The target was a SchA/CurD-like domain-containing protein.

Target sequence: MQRYAITFEIRQGTQAAVRELLSGYAPPEWETADGTRLLSTSIFMKDTTVIRVIEIDGSLPSVMRHLAAQPSIQKLERELDPYLATPRDMSTPEGARAFFVSALMEHVTTRVAEPVR

Starting minibinder sequence: SSEELEEELENLYWEIFYLYQAFVIAAEQNDGMSEEELEELEKEIYEMFEEYRKLKEEIKRLKQ

Predicted starting complex, target first:
Amino acid sequence: MQRYAITFEIRQGTQAAVRELLSGYAPPEWETADGTRLLSTSIFMKDTTVIRVIEIDGSLPSVMRHLAAQPSIQKLERELDPYLATPRDMSTPEGARAFFVSALMEHVTTRVAEPVR
Amino acid sequence: SSEELEEELENLYWEIFYLYQAFVIAAEQNDGMSEEELEELEKEIYEMFEEYRKLKEEIKRLKQ
Repeated sequence: MQRYAITFEIRQGTQAAVRELLSGYAPPEWETADGTRLLSTSIFMKDTTVIRVIEIDGSLPSVMRHLAAQPSIQKLERELDPYLATPRDMSTPEGARAFFVSALMEHVTTRVAEPVR
Repeated sequence: SSEELEEELENLYWEIFYLYQAFVIAAEQNDGMSEEELEELEKEIYEMFEEYRKLKEEIKRLKQ
């Protein structure tokens, strides 16, 4: 099981619109065709800062291809774009990489309670 | 048609976006993929960027 988090900034004054968007989007399919599982997705906001967290069991590239193909996820990303404080630069590989390098959060630790027997 | 090509362009855009996120995570977290696997993934992403550029230019020409 792996956990990943990204953070990004939204434009000042857009907090309410972004909150509505992020709370209302349709969930993705939770399992990929190759059996990788998206176990959870969580979104946190503080003022203009947004954090998105995913938990997966399996292949990260597989989950990402799966999410990219989900109509609800494409719609969410398209609607989110105008609210981003820094536009996502997909015109070059370097621009796209810079966006994700700046957004990726370090995973420090995870502690999970043991299931009751 | 131009509409079909634009749909293909948007699908390719999001595939690149999400796959590059996987690449950055794997490269920066220093876990889960070998250097060879990272190189192959990065090569795939660069090829998709080329397809994206070509398709975008084709759509531009069709709209003249």

All structures and changes in binding described here were computed by a model that assessed predicted interfaces; none was measured.

## Design 1: positions 27, 49 and 53

The starting binder, the first template, received A to E at position 27, F to Y at 49 and R to Y at 53. Of these, only F49 had steadily touched the target, at M90, T92 and P93. Predicted affinity rose, and this design became the template. E27 formed a salt bridge with target R97, while Y49 hydrogen-bonded to the backbone of M90 and T92, and Y53 to that of S91. Any of these polar links may have helped.

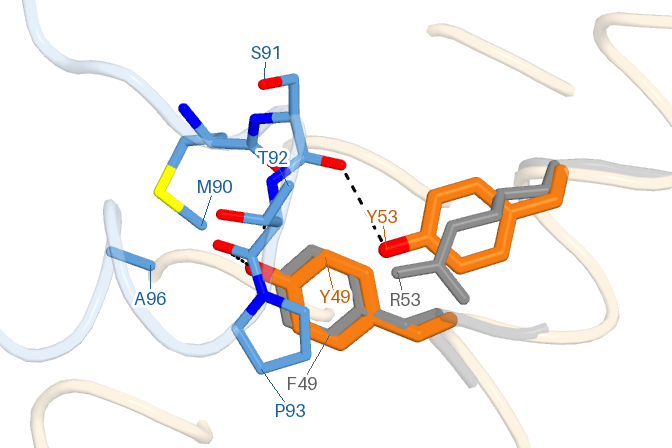
F to Y at 49 and R to Y at 53, with old side chains gray, new ones orange and target residues, including M90, S91 and T92, blue. Here and below, any dashes link polar atoms that lie close in one sampled model; the text follows the consensus of the predictions, so the two can differ.

## Design 2: positions 17, 20 and 25

The edits were F to V at position 17, Y to R at 20 and I to F at 25. F17 had rested on target R88, M90 and F100; Y20 on P93, A96, R97 and F100; I25 on Y4, L60 and L104. Predicted affinity hardly moved, so the template stayed. F25 also reached I6 and M64, perhaps offsetting V17's loss of R88 and R20's position beside the like-charged R97.

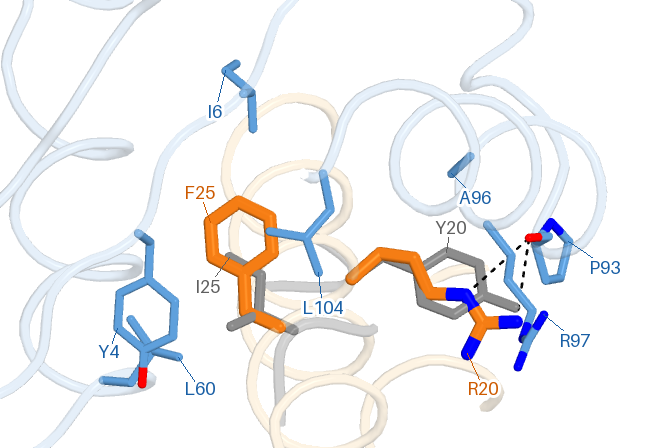
Y to R at 20 and I to F at 25, with target Y4, I6 and R97.

## Design 3: positions 17 and 31

F to Y at position 17 came with D to W at 31. F17 had lain against target R88, M90 and F100, and D31, in the binder's loop, had hydrogen-bonded to Y4. The design was more likely to bind, by the model, and became the template. Y17 added a hydrogen bond to R88 and contact with F99, while W31 spread over Q2, R3, Y4, I56 and L60. The new hydroxyl, the broad indole ring or both could have been responsible.

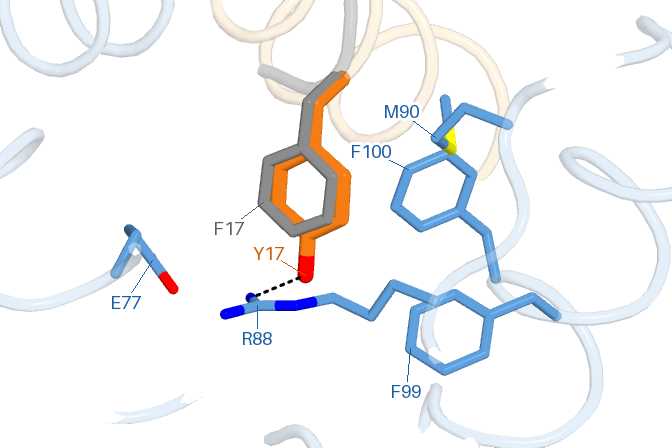
F to Y at 17, with target R88, M90, F99 and F100.

## Design 4: positions 20, 21 and 22

The first helix received Y to I at position 20, Q to Y at 21 and A to G at 22. Y20 had hydrogen-bonded to the target's P93 backbone, Q21 had touched M64 and F100, and A22 had met L60 and M64. Predicted affinity fell sharply. I20 lost the hydrogen bond, Y21 extended to I6, and G22 made little contact. Crowding at 21 or a glycine-loosened helix may have been the cause.

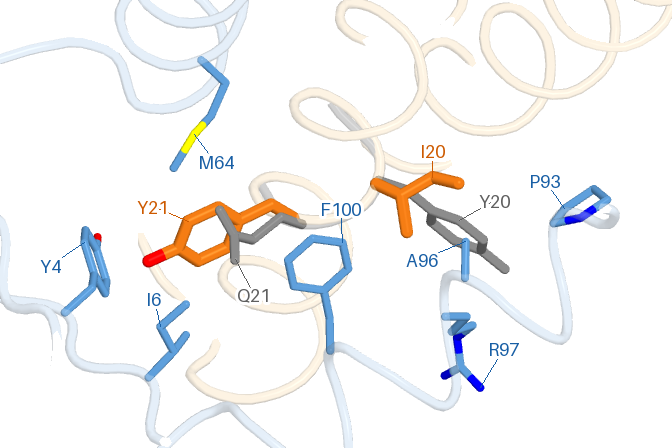
Y to I at 20 and Q to Y at 21, with target I6, M64, P93 and F100.

## Design 5: positions 19 and 26

Design 3, still the template, took L to Y at position 19 and A to L at 26. L19 had lain on target P61 and R65, and A26 had grazed L60. The edits were expected to reduce affinity. Y19 hydrogen-bonded to R65 but left P61, while L26 met L60 and P61. Possibly this patch had little room for larger side chains.

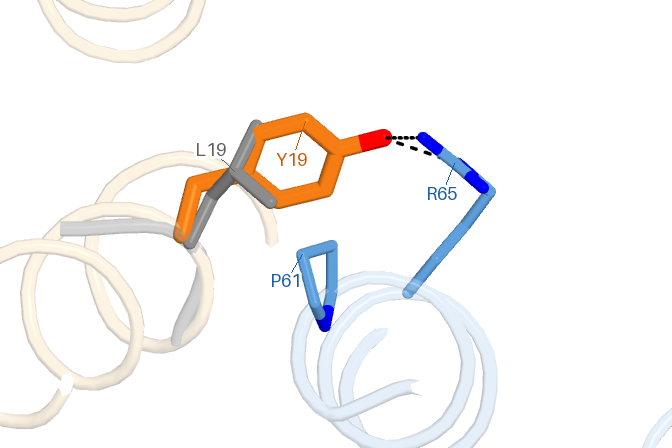
L to Y at 19, with target P61 and R65.

## Design 6: positions 13, 29 and 44

This design combined Y to M at position 13, Q to K at 29 and E to I at 44. Y13 had touched target M90, Q29 had hydrogen-bonded to the M105 backbone, and E44 had paired with R65. Binding was far less likely, by the model. All three replacements only brushed the target, and a new salt bridge from binder E15 to R65 apparently could not compensate.

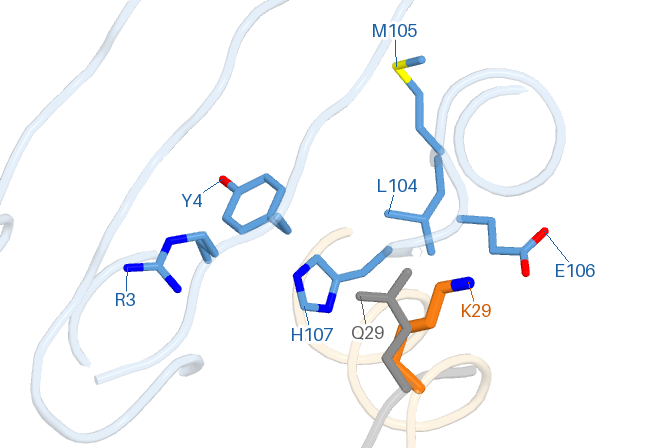
Q to K at 29, with target L104, M105, E106 and H107.

## Design 7: positions 21, 31 and 53

The edits were Q to H at position 21, W to A at 31 and Y to K at 53. Q21 had touched target M64 and F100, W31 the patch around Y4, and Y53 the S91 backbone. Predicted affinity fell steeply. H21 added I6, but A31 left its patch largely bare and K53 found no lasting partner. Losing the aromatic contacts was a plausible cause, though histidine may have contributed.

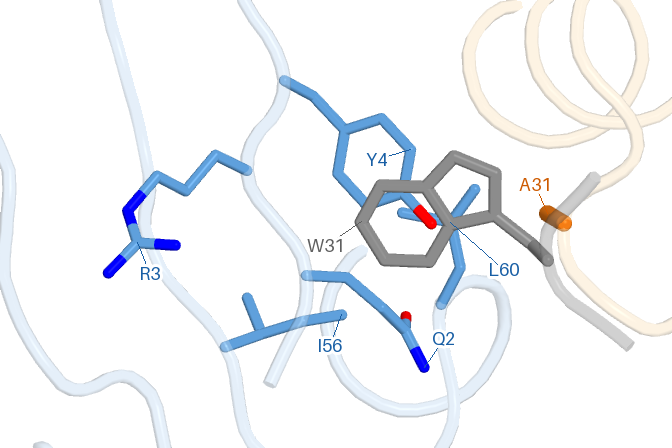
W to A at 31, with target Q2, R3, Y4, I56 and L60.

## Design 8: positions 10, 44 and 49

E to R at position 10 accompanied E to A at 44 and Y to I at 49. The glutamates had formed salt bridges with target R78 and R65, and Y49 had hydrogen-bonded to the M90 backbone. Predicted affinity fell. R10 and A44 held no stable contact, and I49 shifted to E94. Lost charge pairing and the missing backbone bond were both likely costs.

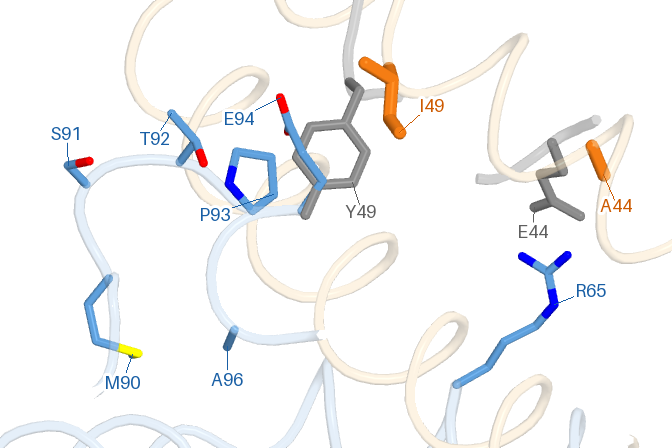
Y to I at 49 and E to A at 44, with target R65, M90 and E94.

## Design 9: positions 19, 25 and 30

The template received L to P at position 19, I to S at 25 and N to V at 30. L19 had touched target P61 and R65, I25 had met Y4, L60 and L104, and N30's backbone had bonded to Q2. The edits were expected to reduce affinity greatly. P19 only skimmed the target, S25 lost L60, and V30 exchanged Q2 for L104. Proline probably strained the helix, and serine likely suited the nonpolar patch poorly.

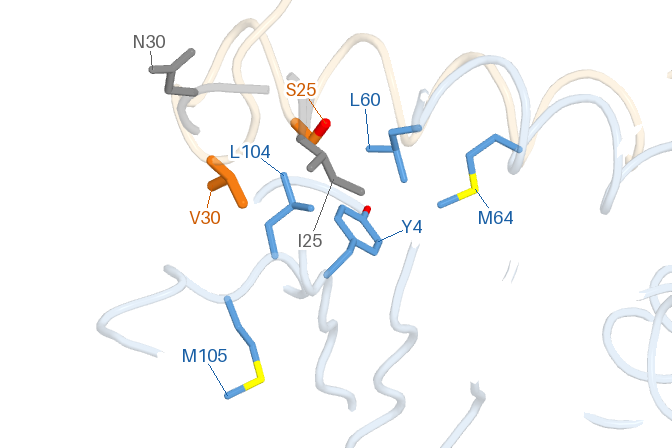
I to S at 25 and N to V at 30, with target Y4, L60 and L104.

## Design 10: positions 17, 26 and 46

Y to L at position 17 came with A to G at 26 and Y to W at 46. Y17 had hydrogen-bonded to target R88, A26 had grazed L60, and Y46 had leaned on P93. The design was less likely to bind, by the model. Contacts at 26 and 46 persisted, whereas L17 lost the hydrogen bond and F99. That suggested position 17, although glycine could also have destabilized the helix.

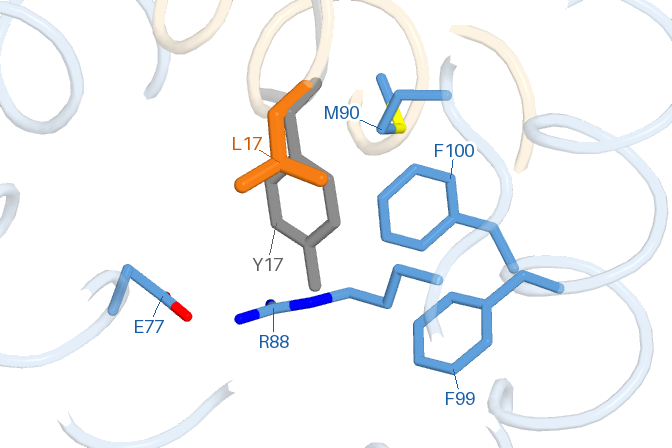
Y to L at 17, with target R88, M90, F99 and F100.

## Design 11: positions 14 and 49

The edits were W to Q at position 14 and Y to W at 49. W14 had covered target Q74, E77 and R88, and Y49 had bonded to the M90 backbone. A large fall in predicted affinity followed. Q14 retained only E77, W49 lay along M90 to P93 without the hydrogen bond, and binder E10 lost its salt bridge to R78. W14's flat ring may have provided a platform for long polar side chains that glutamine could not.

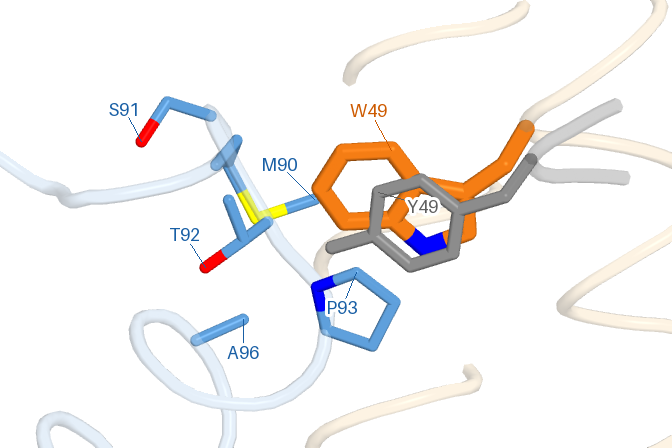
Y to W at 49, with target M90, S91, T92 and P93.

## Design 12: positions 20 and 30

Y to M at position 20 was paired with N to L at 30. Y20 had hydrogen-bonded to the target's P93 backbone, and N30's backbone to Q2. Predicted affinity stayed about level, and the template was kept. Both bonds disappeared, but M20 still covered P93, A96, R97 and F100, suggesting that neither bond was essential.

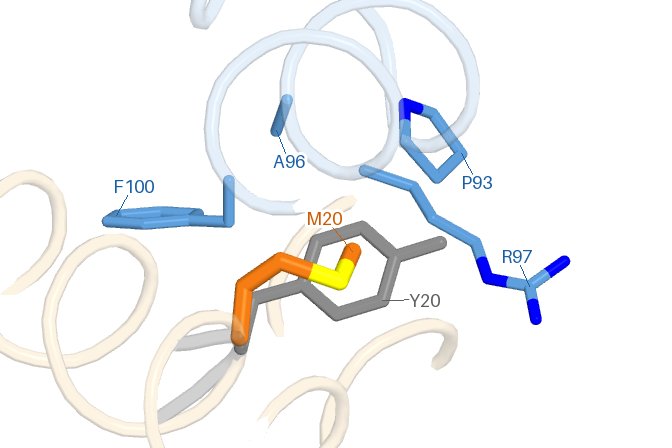
Y to M at 20, with target P93, A96, R97 and F100.

## Design 13: positions 17 and 25

Here Y to L at position 17 joined I to W at 25. Y17 had bonded to target R88, and I25 had sat against Y4, L60 and L104. By the model, binding became much less likely. L17 again lacked the hydrogen bond, and W25 reached I6 and M64 while binder W31 lost R3 and I56. Since phenylalanine had seemed tolerable at 25 before W31 was present, the two tryptophans may have competed for space.

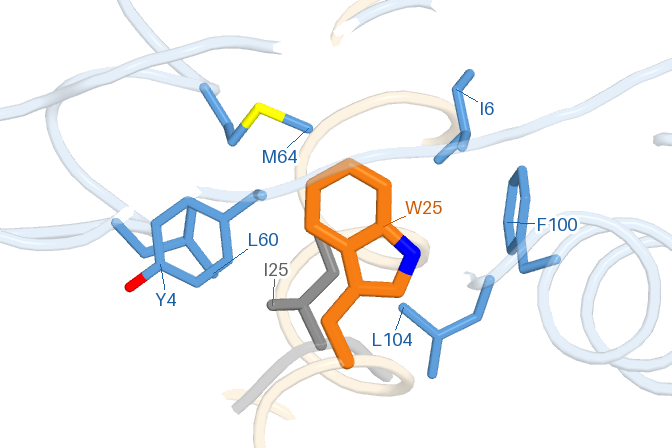
I to W at 25, with target Y4, I6, L60, M64 and L104.

## Design 14: positions 11, 44 and 46

The edits were N to D at position 11, E to Q at 44 and Y to E at 46. The old residues had engaged target Q74, R65 and P93, respectively. Predicted affinity fell. D11 kept a hydrogen bond to Q74, Q44 replaced the salt bridge with a hydrogen bond, and E46 left P93. The lost charge at 44 or the lost ring at 46 probably mattered.

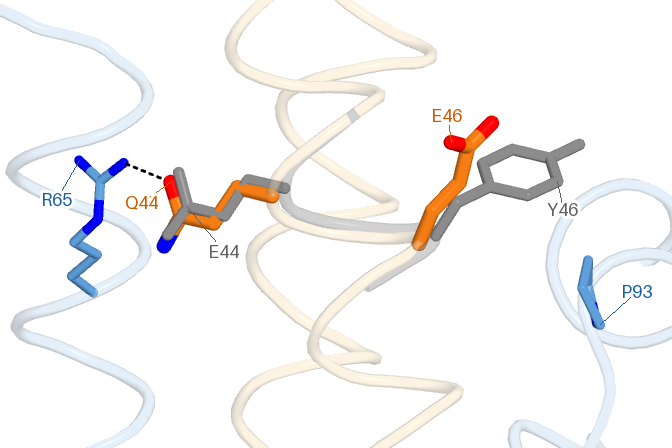
E to Q at 44 and Y to E at 46, with target R65 and P93.

## Design 15: positions 11, 21 and 49

This design carried N to G at position 11, Q to M at 21 and Y to V at 49. N11 had bonded to target Q74, Q21 had touched M64 and F100, and Y49 had engaged M90, T92 and P93. The edits were expected to reduce affinity. M21 kept the same partners, but G11 and V49 scarcely reached the target, and binder Y17 lost packing against R88, M90 and F99. A looser fit along that target loop was one possible reason.

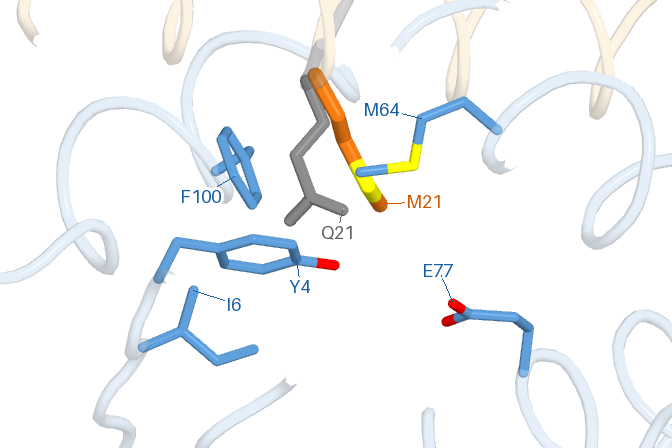
Q to M at 21, with target M64 and F100.

## Design 16: positions 8 and 21

E to R at position 8 came with Q to G at 21. E8 had lacked a steady partner, while Q21 had touched target M64 and F100. Predicted affinity was essentially unchanged, and the template stayed. R8 remained unengaged and G21 only grazed F100, so glutamine's contacts there apparently contributed little.

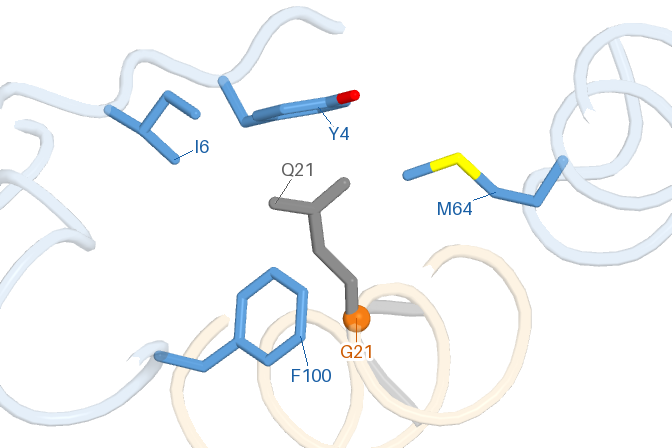
Q to G at 21, with target M64 and F100.

## The resulting binder

Design 3 was the best overall and, by the model, far more likely to bind than the start. It carried F to Y at position 17, A to E at 27, D to W at 31, F to Y at 49 and R to Y at 53.

Final sequence: SSEELEEELENLYWEIYYLYQAFVIAEEQNWGMSEEELEELEKEIYEMYEEYYKLKEEIKRLKQ

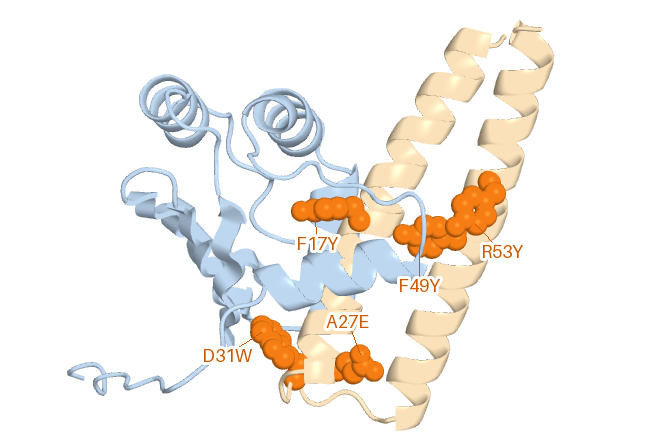
The whole final complex, with the target pale blue, the binder pale orange and side chains that differ from the start as orange spheres.

Because edits always came in groups, individual roles remained inferences. The predictions favored an aromatic face on the binder's first helix, with W14 against target Q74, E77 and R88, and Y17 bonding to R88. Y18, never edited, lay against M64, L67, A68, I73 and E77. They also favored medium-sized nonpolar residues at binder positions 19 and 25, tryptophan at 31 over the target's Y4 patch, and tyrosines at 46, 49 and 53 along target M90 to P93, where backbone groups offered hydrogen bonds. Glutamates at 10, 27 and 44 matched target R78, R97 and R65.

Binder positions 8, 20, 21 and 30 tolerated some substitutions. The predictions disfavored designs that put proline in the first helix, placed rings at 21, added bulk at 19 and 26, set tryptophan at 25 alongside W31, removed the charge at 44, or gave up W14, Y17, W31 or Y49.